# Replacements in an antibody Fv designed against an HTH lysR-type domain-containing protein

Target, an HTH lysR-type domain-containing protein from Flavobacteriales bacterium: MTKGPERLQVRSRIWIDRDGRAFLGGGRVALLERIASTGSISQAARELGISYRKAWGMVEAMERAAEEPLVERDSGGRGGGGTRLTPYGRRAVKVFRQMEQQCRDRVDELMEQARL

Starting Fv, numbered sequentially along each chain: VH: QVQLVQSGAEVKKPGSSVKVSCKASGGTSAKRAIGWVRQAPGQGLEWVGSVDSLLGETNYARKFQGRVTITADKSSNIAYMELTSLRFEDTAVYYCARMYLYDDYFRGIIYPHAMAVWGQGTTVTVSS VL: QSALTQPPSASGSPGQSVTISCTGTYNDVDAYTLISWYQQHAGKVPKLMIFELFLQASGVPDRFSGSKSGNTASLTVSGLQAEDEADYYCSSYAAKEKRLVFGGGTKLTVL

Predicted structure:
């Protein structure tokens, strides 16, 4: 053990467009994940430090690009409803995060070969 | 496809040390978060620790602090876990695993959270 | 101490759905805590089934699903099959401690 942390590191971020429109990116996917975990767009927005209006606008932009709903009302029992991801919304998160992991691995490998 | 192959079974005496290797292949780096867990006979999974040399993060469970060292050798693409001052209670199967990283894109924090691909396990038996 | 509590056992008949719970404190299962689920057949290596609360790992059928309500995460196995008989472990990243925490495990029996 003769070296500390790497001096140079690469970080990577991706996004997915559909027909030239921004569809998925890290921030938008993080919002979907918080909606899934909290059951509430307003709570998700609060936890990410953004306004409810901005969070709703992000959802609307994604749904416009997808031409599919990503969120739906959760018809709750005792306490009324909340919000959950549609099956398409859950798949969108899955595809993005799996692609992100694979891209990170490849970019890390390329950085190890790079000379700066 | 990512694969992790661990070193073979070890029989050790109390007070000695063991060093288990975990060779990564299939397009992944041993310097990226490799986590270690153990499982004593008939027991559940127990976190030992992880190191991500690319993030500069070291993470050892409190019970192993001072006795465990996890390292990675970039040139050989092998990660190691060394456990010292072995006790009878350290008898277990030790697993390494490649961890997924999570980035929420708002806090600027990236952290390991899931053990995605597992090695086959290394049985360490501590007996006199 | 483990901060994640799982029932020690669960059972169901073929074709039924079974839900395994994983309950922690706010610090262990909150909005920022990502839950993973692992399957381990007797004598075998654990396998990642679910990561990031609800994402199936590669090759995991859709009948395995994850969810969360409050400080309790759940793994639901629908269309139960004999091969689903195994031990199931949840885990989460404890951000304050910067480490993974595992639940105690649940032995799922297929009747």
């Amino acid at each position: 053990m003769t070296k500390g942390p790497e001096r140079l590191q690469v970080r990577s971020r991706i996004w997915i467009d559909r027909d030239g429109r921004a569809f998925l990116g890290g921030g938008r996917v993080a919002l979907l994940e918080r909606i899934a975990s909290t059951g509430s767009i307003s709570q998700a927005a609060r936890e990410l430090g953004i306004s409810y209006r901005k969070a709703w606008g992000m959802v609307e932009a994604m749904e416009r690009a997808a031409e599919e709903p990503l969120v739906e009302r959760d018809s709750g029992g005792r306490g009324g409803g909340g919000t959950r991801l549609t099956p398409y919304g859950r798949r969108a998160v899955k595809v993005f995060r799996q692609m992100e992991q694979q891209c990170r691995d490849r970019v890390d490998e390329l950085m190890e070969q790079a000379r700066l | 496809q990512v694969q992790l192959v661990q070193s073979g079974a070890e029989v050790k005496k109390p007070g000695s040390s063991v060093k288990v290797s975990c060779k990564a292949s299939g397009g992944t780096s041993a310097k990226r978060a490799i986590g270690w867990v153990r499982q004593a006979p008939g027991q559940g999974l127990e976190w030992v620790g992880s190191v991500d040399s690319l993030l500069g993060e070291t993470n050892y469970a409190r019970k192993f602090q001072g006795r465990v060292t996890i390292t990675a050798d970039k040139s050989s693409n092998i990660a190691y876990m060394e456990l010292t001052s072995l006790r009878f209670e350290d008898t277990a199967v030790y697993y390494c695993a490649r961890m997924y990283l999570y980035d929420d894109y708002f806090r600027g924090i990236i952290y390991p959270h899931a053990m995605a691909v597992w090695g086959q396990g290394t049985t360490v038996t501590v007996s006199s | 101490q483990s901060a994640l509590t799982q029932p020690p056992s669960a059972s169901g008949s073929p074709g039924q759905s079974v839900t395994i719970s994983c309950t922690g404190t706010y610090n262990d299962v909150d909005a920022y805590t990502l839950i993973s689920w692992y399957q381990q057949h007797a004598g075998k290596v654990p396998k990642l089934m679910i990561f990031e609360l609800f994402l199936q790992a590669s090759g995991v059928p859709d009948r395995f699903s994850g969810s969360k309500s409050g400080n309790t995460a759940s793994l639901t196995v629908s269309g139960l099959q004999a091969e689903d008989e195994a031990d199931y472990y949840c885990s989460s990243y404890a951000a304050k401690e910067k480490r993974l925490v595992f639940g105690g495990g649940t032995k799922l029996t297929v009747l």

All structures and effects described here are computed predictions, plausible but not verified by measurement.

## VH L101Y and VL L53V

VH Leu101, in CDR-H3, lies against target Arg104 and makes a backbone hydrogen bond to target Gln101. VL Leu53, in CDR-L2, rests on target Ser37. Replacing both gives a large predicted regression from the parent sequence, which is retained.

VH Tyr101 keeps the leucine's contacts, but VL Val53 has no stable partner, and VL Lys68 loses its hydrogen bond to the Ser37 backbone. Valine may be too short here, although the two effects cannot be separated.

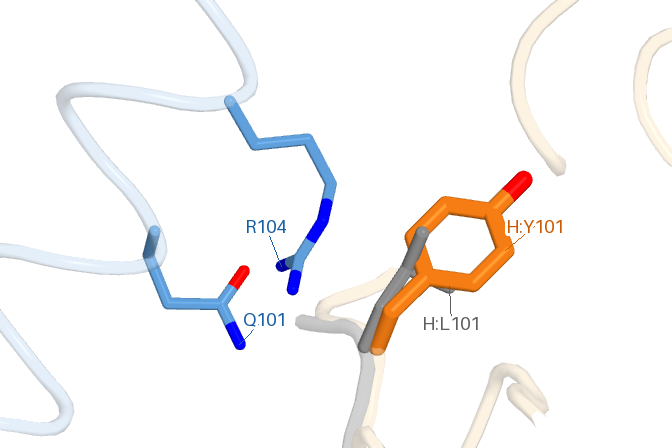
VH L101Y beside target Gln101 and Arg104, with the old side chain gray, the new one orange and target residues blue. These views use one predicted model apiece and draw its polar contacts as dashes; the text follows the consensus of the predictions, so the two can differ.

## VH L101E

This trial changes only VH Leu101, the neighbor of target Gln101 and Arg104. The L101E variant is expected to lose much of its affinity and is set aside.

No reliable bound arrangement emerges. Glutamate might seem suited to Arg104, but that target helix also carries Glu100, Asp105 and Asp108, which could disfavor another negative charge.

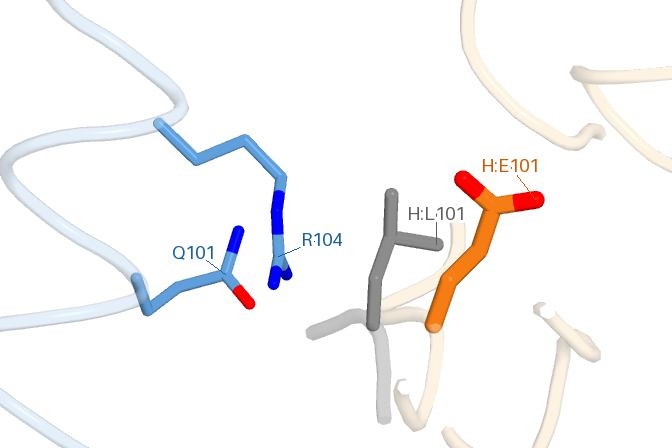
VH L101E with target Gln101 and Arg104.

## VH Y102R

VH Tyr102, in CDR-H3, hydrogen-bonds to target Glu33 and lies against both Glu33 and Arg97. Y102R yields a worse binder in the prediction, so tyrosine stays.

The arginine forms a salt bridge with Glu33 but also sits close to the positive Arg97, and VL Glu52 no longer rests on Arg97. A neutral ring probably suits a site flanked by opposite charges better.

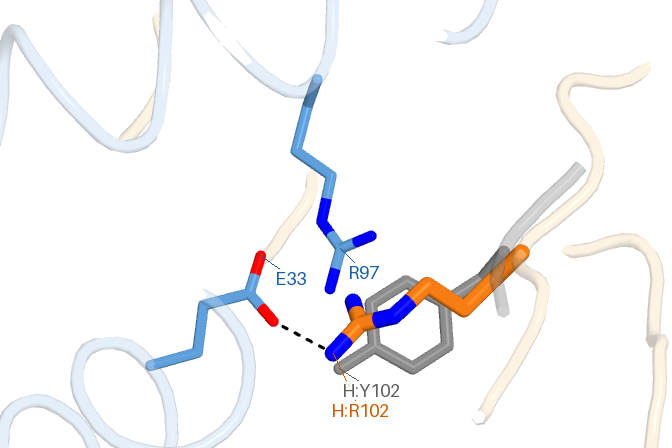
VH Y102R with target Glu33 and Arg97.

## VL L55Y

VL Leu55, in CDR-L2, nestles against target Val93, Lys94 and Arg97. L55Y pushes predicted binding sharply downward and is not adopted.

The variant cannot be placed on the target with confidence. Leucine suits a surface made of valine and the hydrocarbon stems of two basic residues, where a longer, rigid ring may not fit.

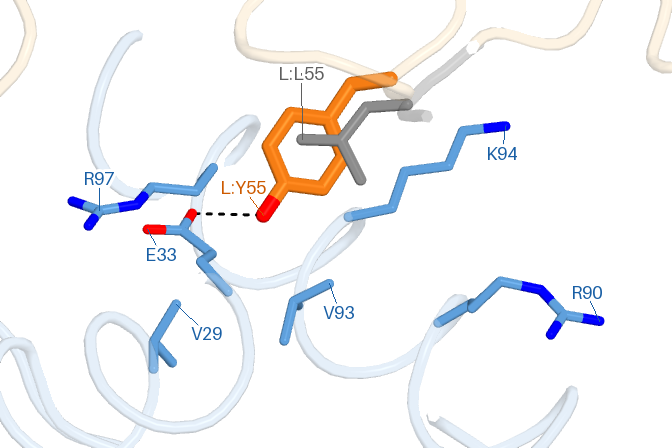
VL L55Y with target Val29, Glu33, Arg90, Val93, Lys94 and Arg97.

## VL F54L

VL Phe54, in CDR-L2, covers target Ala36, Leu85, Arg90 and Val93. Should the binder carry F54L, its affinity is expected to fall, and the parent sequence stands.

Leucine reaches only Ala36. It is still hydrophobic, but apparently too small to span the patch that the ring covers.

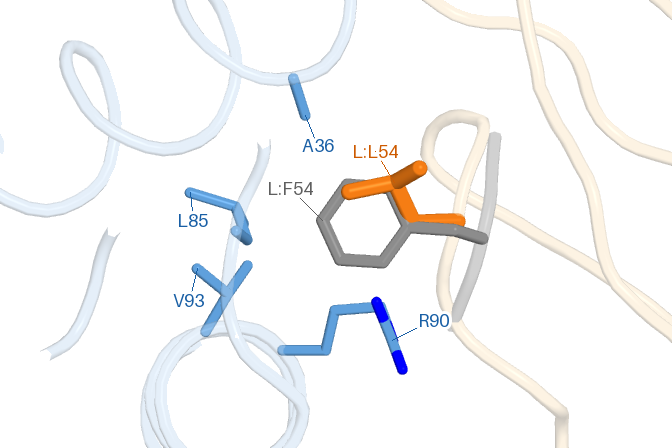
VL F54L with target Ala36, Leu85, Arg90 and Val93.

## VL Q56S

VL Gln56, in CDR-L2, hydrogen-bonds to target Lys94. According to the prediction, Q56S leaves the binder about as good at holding the target, and glutamine is kept.

The shorter serine only grazes target Lys94 and Gln98. The lost hydrogen bond seems to contribute little, perhaps because water can satisfy these polar groups equally well.

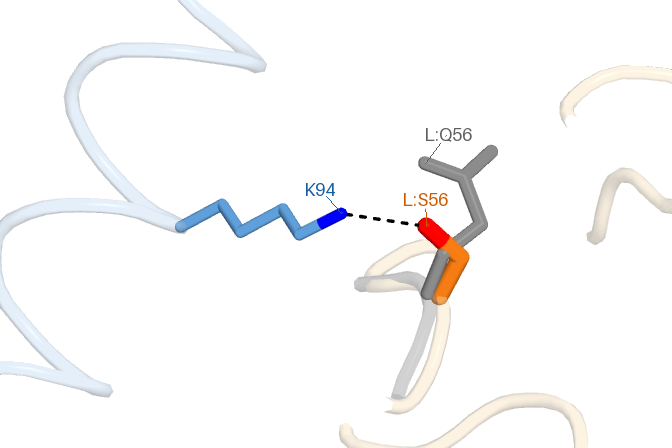
VL Q56S with target Lys94.

## VH L54R and VL Y32W

VH Leu54, in CDR-H2, makes a backbone hydrogen bond to target Gln9. VL Tyr32, in CDR-L1, lies on target Arg34 and Glu47 and hydrogen-bonds to the Glu47 backbone. The pair of replacements is a predicted improvement, and this variant becomes the parent sequence.

VH Arg54 keeps the backbone bond and also lies against target Asp108, forming a salt bridge. VL Trp32 gives up the tyrosine's contacts and merely brushes target Ser37. The new charge pair is a plausible source of the gain, but neither replacement is tested alone.

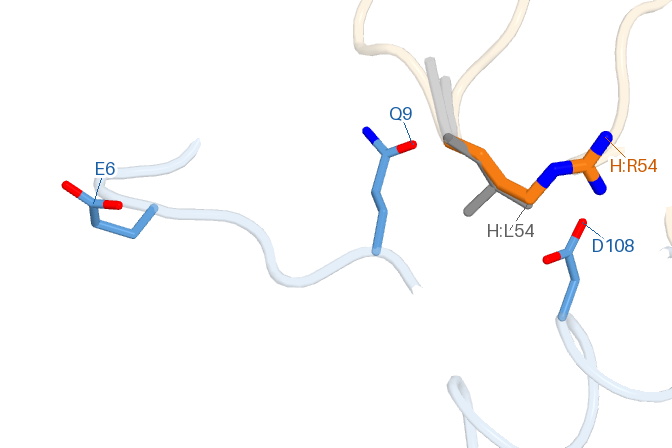
VH L54R with target Glu6, Gln9 and Asp108.

## VL T33I

VL Thr33, in CDR-L1, hydrogen-bonds to target Arg34. The T33I variant is predicted to gain affinity and is carried forward.

Isoleucine trades that bond for packing against target Glu33 and Arg34. Both charged residues have nonpolar stems, and a side chain that keeps threonine's β-branched shape while adding hydrocarbon may fit them well.

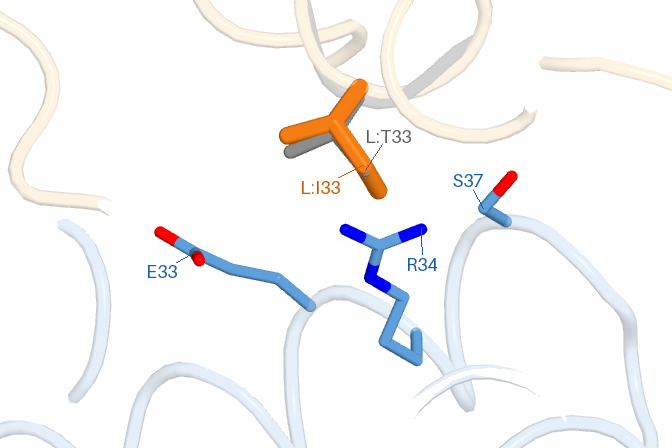
VL T33I with target Glu33, Arg34 and Ser37.

## VL L53V and VL F54L

VL Leu53 touches target Ser37, while VL Phe54 spans target Ala36, Leu85, Arg90 and Val93. Together, L53V and F54L give a much worse binder in the model, and both are discarded.

VL Val53 makes no lasting contact, and VL Leu54 only skims Arg90. Among other changes, VL Gly66 loses its backbone hydrogen bond to Arg90. Shrinking adjacent side chains probably loosens CDR-L2. The drop exceeds that for F54L alone, though the parent sequence differs.

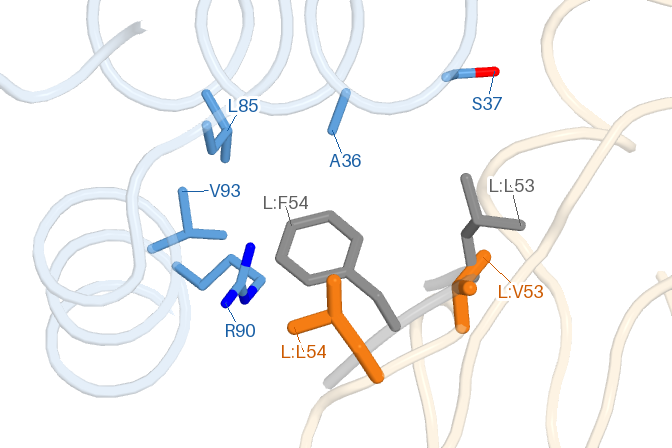
VL F54L and L53V with target Ala36, Ser37, Leu85, Arg90 and Val93.

## VH D103L

VH Asp103, in CDR-H3, forms a salt bridge with target Arg13 while lying near the like-charged target Glu100. D103L drives computed binding steeply downward, so aspartate remains.

The model finds no dependable placement. Leucine removes the possible repulsion, but a small polar side chain may be needed in these highly charged surroundings, or to shape the loop.

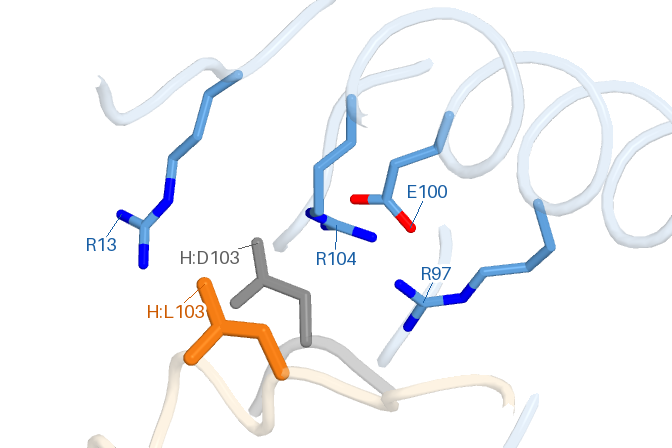
VH D103L, laid onto the earlier design's pose, with target Arg13, Arg97, Glu100 and Arg104.

## VL F54N

This trial returns to VL Phe54 and its contacts with target Ala36, Leu85, Arg90 and Val93. Should the binder carry F54N, its modelled affinity falls greatly, and the replacement is dropped.

Asparagine holds none of these contacts. VL Leu53 also leaves target Ser37, and VL Gly66 loses its bond to Arg90. With the leucine result, this suggests that the patch needs both size and hydrophobicity.

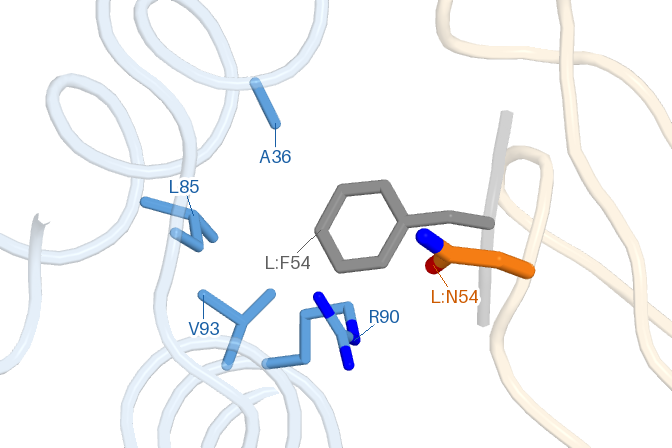
VL F54N with target Ala36, Leu85, Arg90 and Val93.

## VH Y105A

VH Tyr105, in CDR-H3, lies across target Arg13, Gly26 and Gly27. According to the prediction, Y105A makes the binder worse at holding the target, and the parent sequence is unchanged.

Alanine touches only Gly26. Glycines leave the helix backbone open to a flat ring, and a methyl group probably leaves that space unfilled.

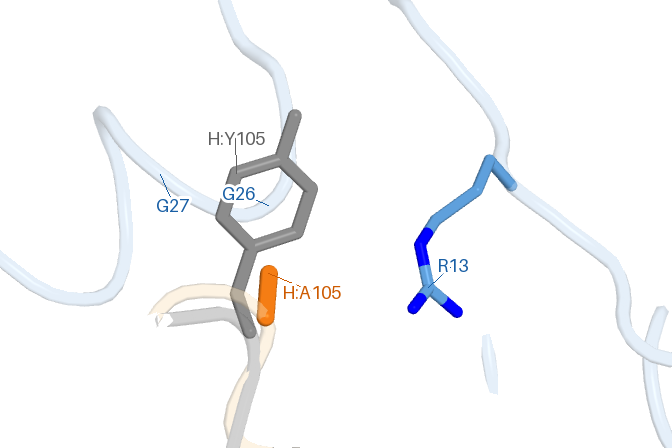
VH Y105A with target Arg13, Gly26 and Gly27.

## VH L101Q

VH Leu101 still rests on target Arg104 and makes its backbone hydrogen bond to target Gln101. L101Q is a computed improvement on the parent sequence and is adopted.

VH Gln101 makes backbone hydrogen bonds to both residues. Glutamine may suit this polar helix face because it lacks glutamate's charge and tyrosine's bulk. The wider interface also shifts, so the cause may not be local. VH Arg54 gains contacts with target Glu6, and VH Asp104 meets target Leu48. Meanwhile, VH Tyr102 loses its hydrogen bond to target Glu33, and VH Asp103 its salt bridge with target Arg13.

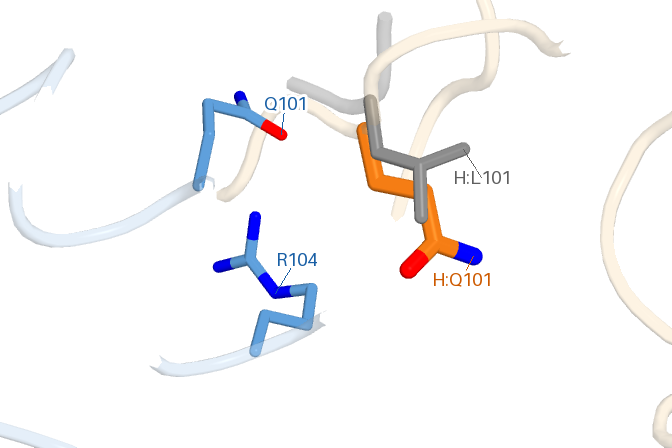
VH L101Q with target Gln101 and Arg104.

## VH R107L and VL V29W

VH Arg107, in CDR-H3, sits near the like-charged target Arg34, and VL Val29, in CDR-L1, touches target Glu47. The double variant is expected to lose a great deal of affinity and is not retained.

VH Leu107 has no consistent target contact. VL Trp29 reaches both Arg34 and Glu47, while VL Ile33 loses Arg34 and VH Phe106 loses target Ile50. Tryptophan may crowd its neighbors, or the arginine may support its own loop; the trial cannot distinguish these.

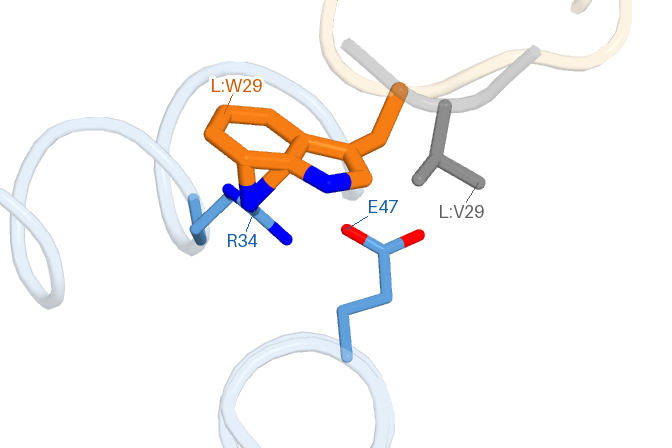
VL V29W with target Arg34 and Glu47.

## VL D30G

VL Asp30, in CDR-L1, forms a salt bridge with target Arg34. D30G gives a far weaker predicted binder, so the aspartate is preserved.

Glycine makes no persistent contact, and the adjacent VL Val29 comes away from target Glu47. Losing the charge pair likely matters, and glycine may also make the loop too flexible.

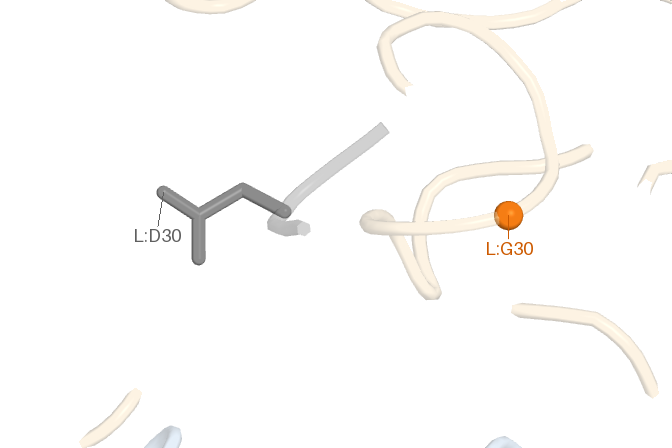
VL D30G, with the old binder laid onto the new pose and no target residue close enough to be drawn.

## VH R54F and VH D103Y

VH Arg54 now lies on target Glu6, makes backbone hydrogen bonds to Glu6 and Gln9, and forms a salt bridge with target Glu112. VH Asp103 makes a backbone hydrogen bond to target Arg97. The two replacements push predicted binding far downward and are left out.

VH Phe54 keeps only the Gln9 bond. VH Tyr103 loses the Arg97 bond and rests on target Arg104, to which VH Gln101 no longer hydrogen-bonds. Either ring could be responsible, since each displaces a charged residue in polar surroundings.

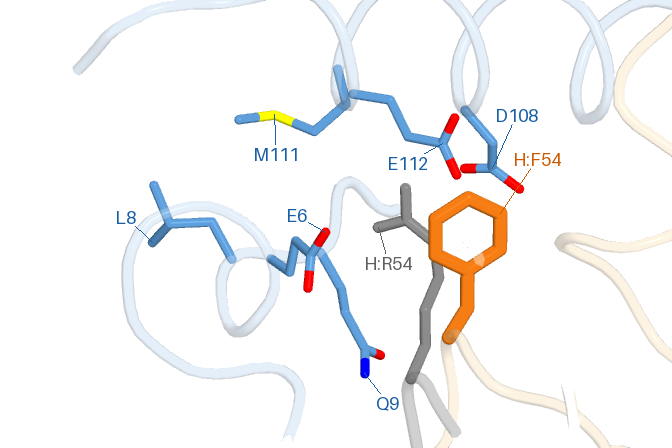
VH R54F with target Glu6, Leu8, Gln9, Asp108, Met111 and Glu112.

## VL I33L

VL Ile33 lies against target Glu33 and Arg34. Should the binder carry I33L, its affinity is predicted to decline, so isoleucine stays.

Leucine keeps both contacts and adds target Ser37, so its own contacts do not explain the loss. Its different branching may disturb the neighbors: VL Phe54 leaves Glu33, and VL Phe51 leaves target Arg97.

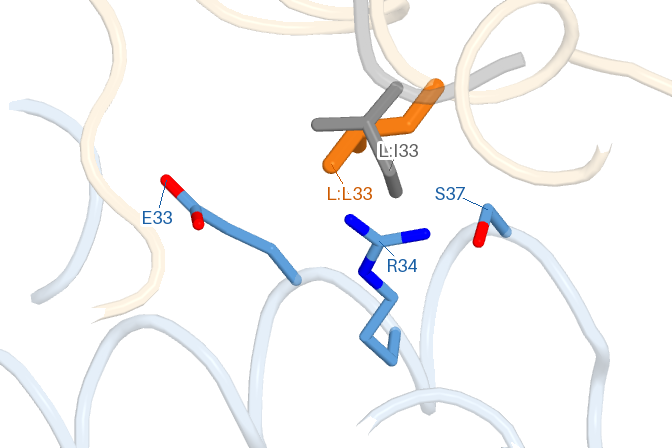
VL I33L with target Glu33, Arg34 and Ser37.

## The resulting design

The best design carries VH L54R, VH L101Q, VL Y32W and VL T33I. It is predicted to bind far better than the starting Fv, with a confidently modelled interface.

Its sequence is: VH: QVQLVQSGAEVKKPGSSVKVSCKASGGTSAKRAIGWVRQAPGQGLEWVGSVDSRLGETNYARKFQGRVTITADKSSNIAYMELTSLRFEDTAVYYCARMYQYDDYFRGIIYPHAMAVWGQGTTVTVSS VL: QSALTQPPSASGSPGQSVTISCTGTYNDVDAWILISWYQQHAGKVPKLMIFELFLQASGVPDRFSGSKSGNTASLTVSGLQAEDEADYYCSSYAAKEKRLVFGGGTKLTVL

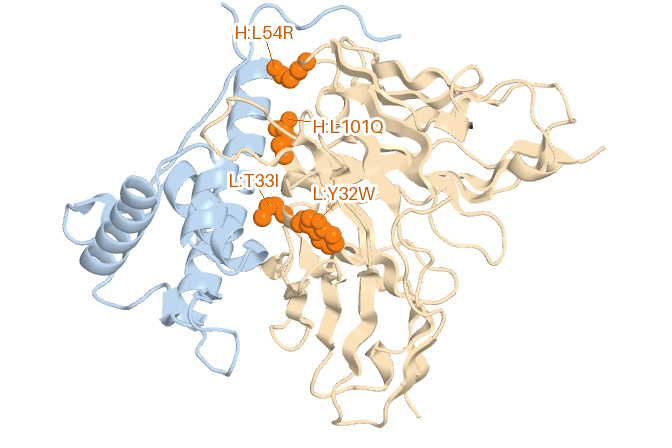
The whole final complex, with the target pale blue, the binder pale orange and side chains that differ from the start as orange spheres.

## What the predictions favor

The predictions favor a well-fitted nonpolar CDR-L2. VL position 54 needs a large hydrophobic ring over target Ala36, Leu85, Arg90 and Val93, and VL position 55 prefers leucine to tyrosine. VL Leu53 is best left on target Ser37, although valine is tested there only in combination. VL position 56 tolerates serine. In CDR-L1, target Arg34 is best met by aspartate at VL position 30 and isoleucine at VL position 33.

In CDR-H3, the favored side chains are neutral, polar glutamine at VH position 101, tyrosine at 102 against target Arg97, aspartate at 103, and tyrosine at 105 over target Arg13 and Gly26. Arginine at VH position 54 appears to suit the acidic target residues Glu6, Asp108 and Glu112, though that evidence comes only from paired replacements.

The changes to avoid are shrinking the aromatic side chains at VL 54 and VH 105, removing the aspartates at VL 30 and VH 103, and adding charge at VH 101 or 102, where the target presents charges of both signs. An extra contact or salt bridge does not by itself raise predicted affinity; it seems to help only when the neighboring residues also fit.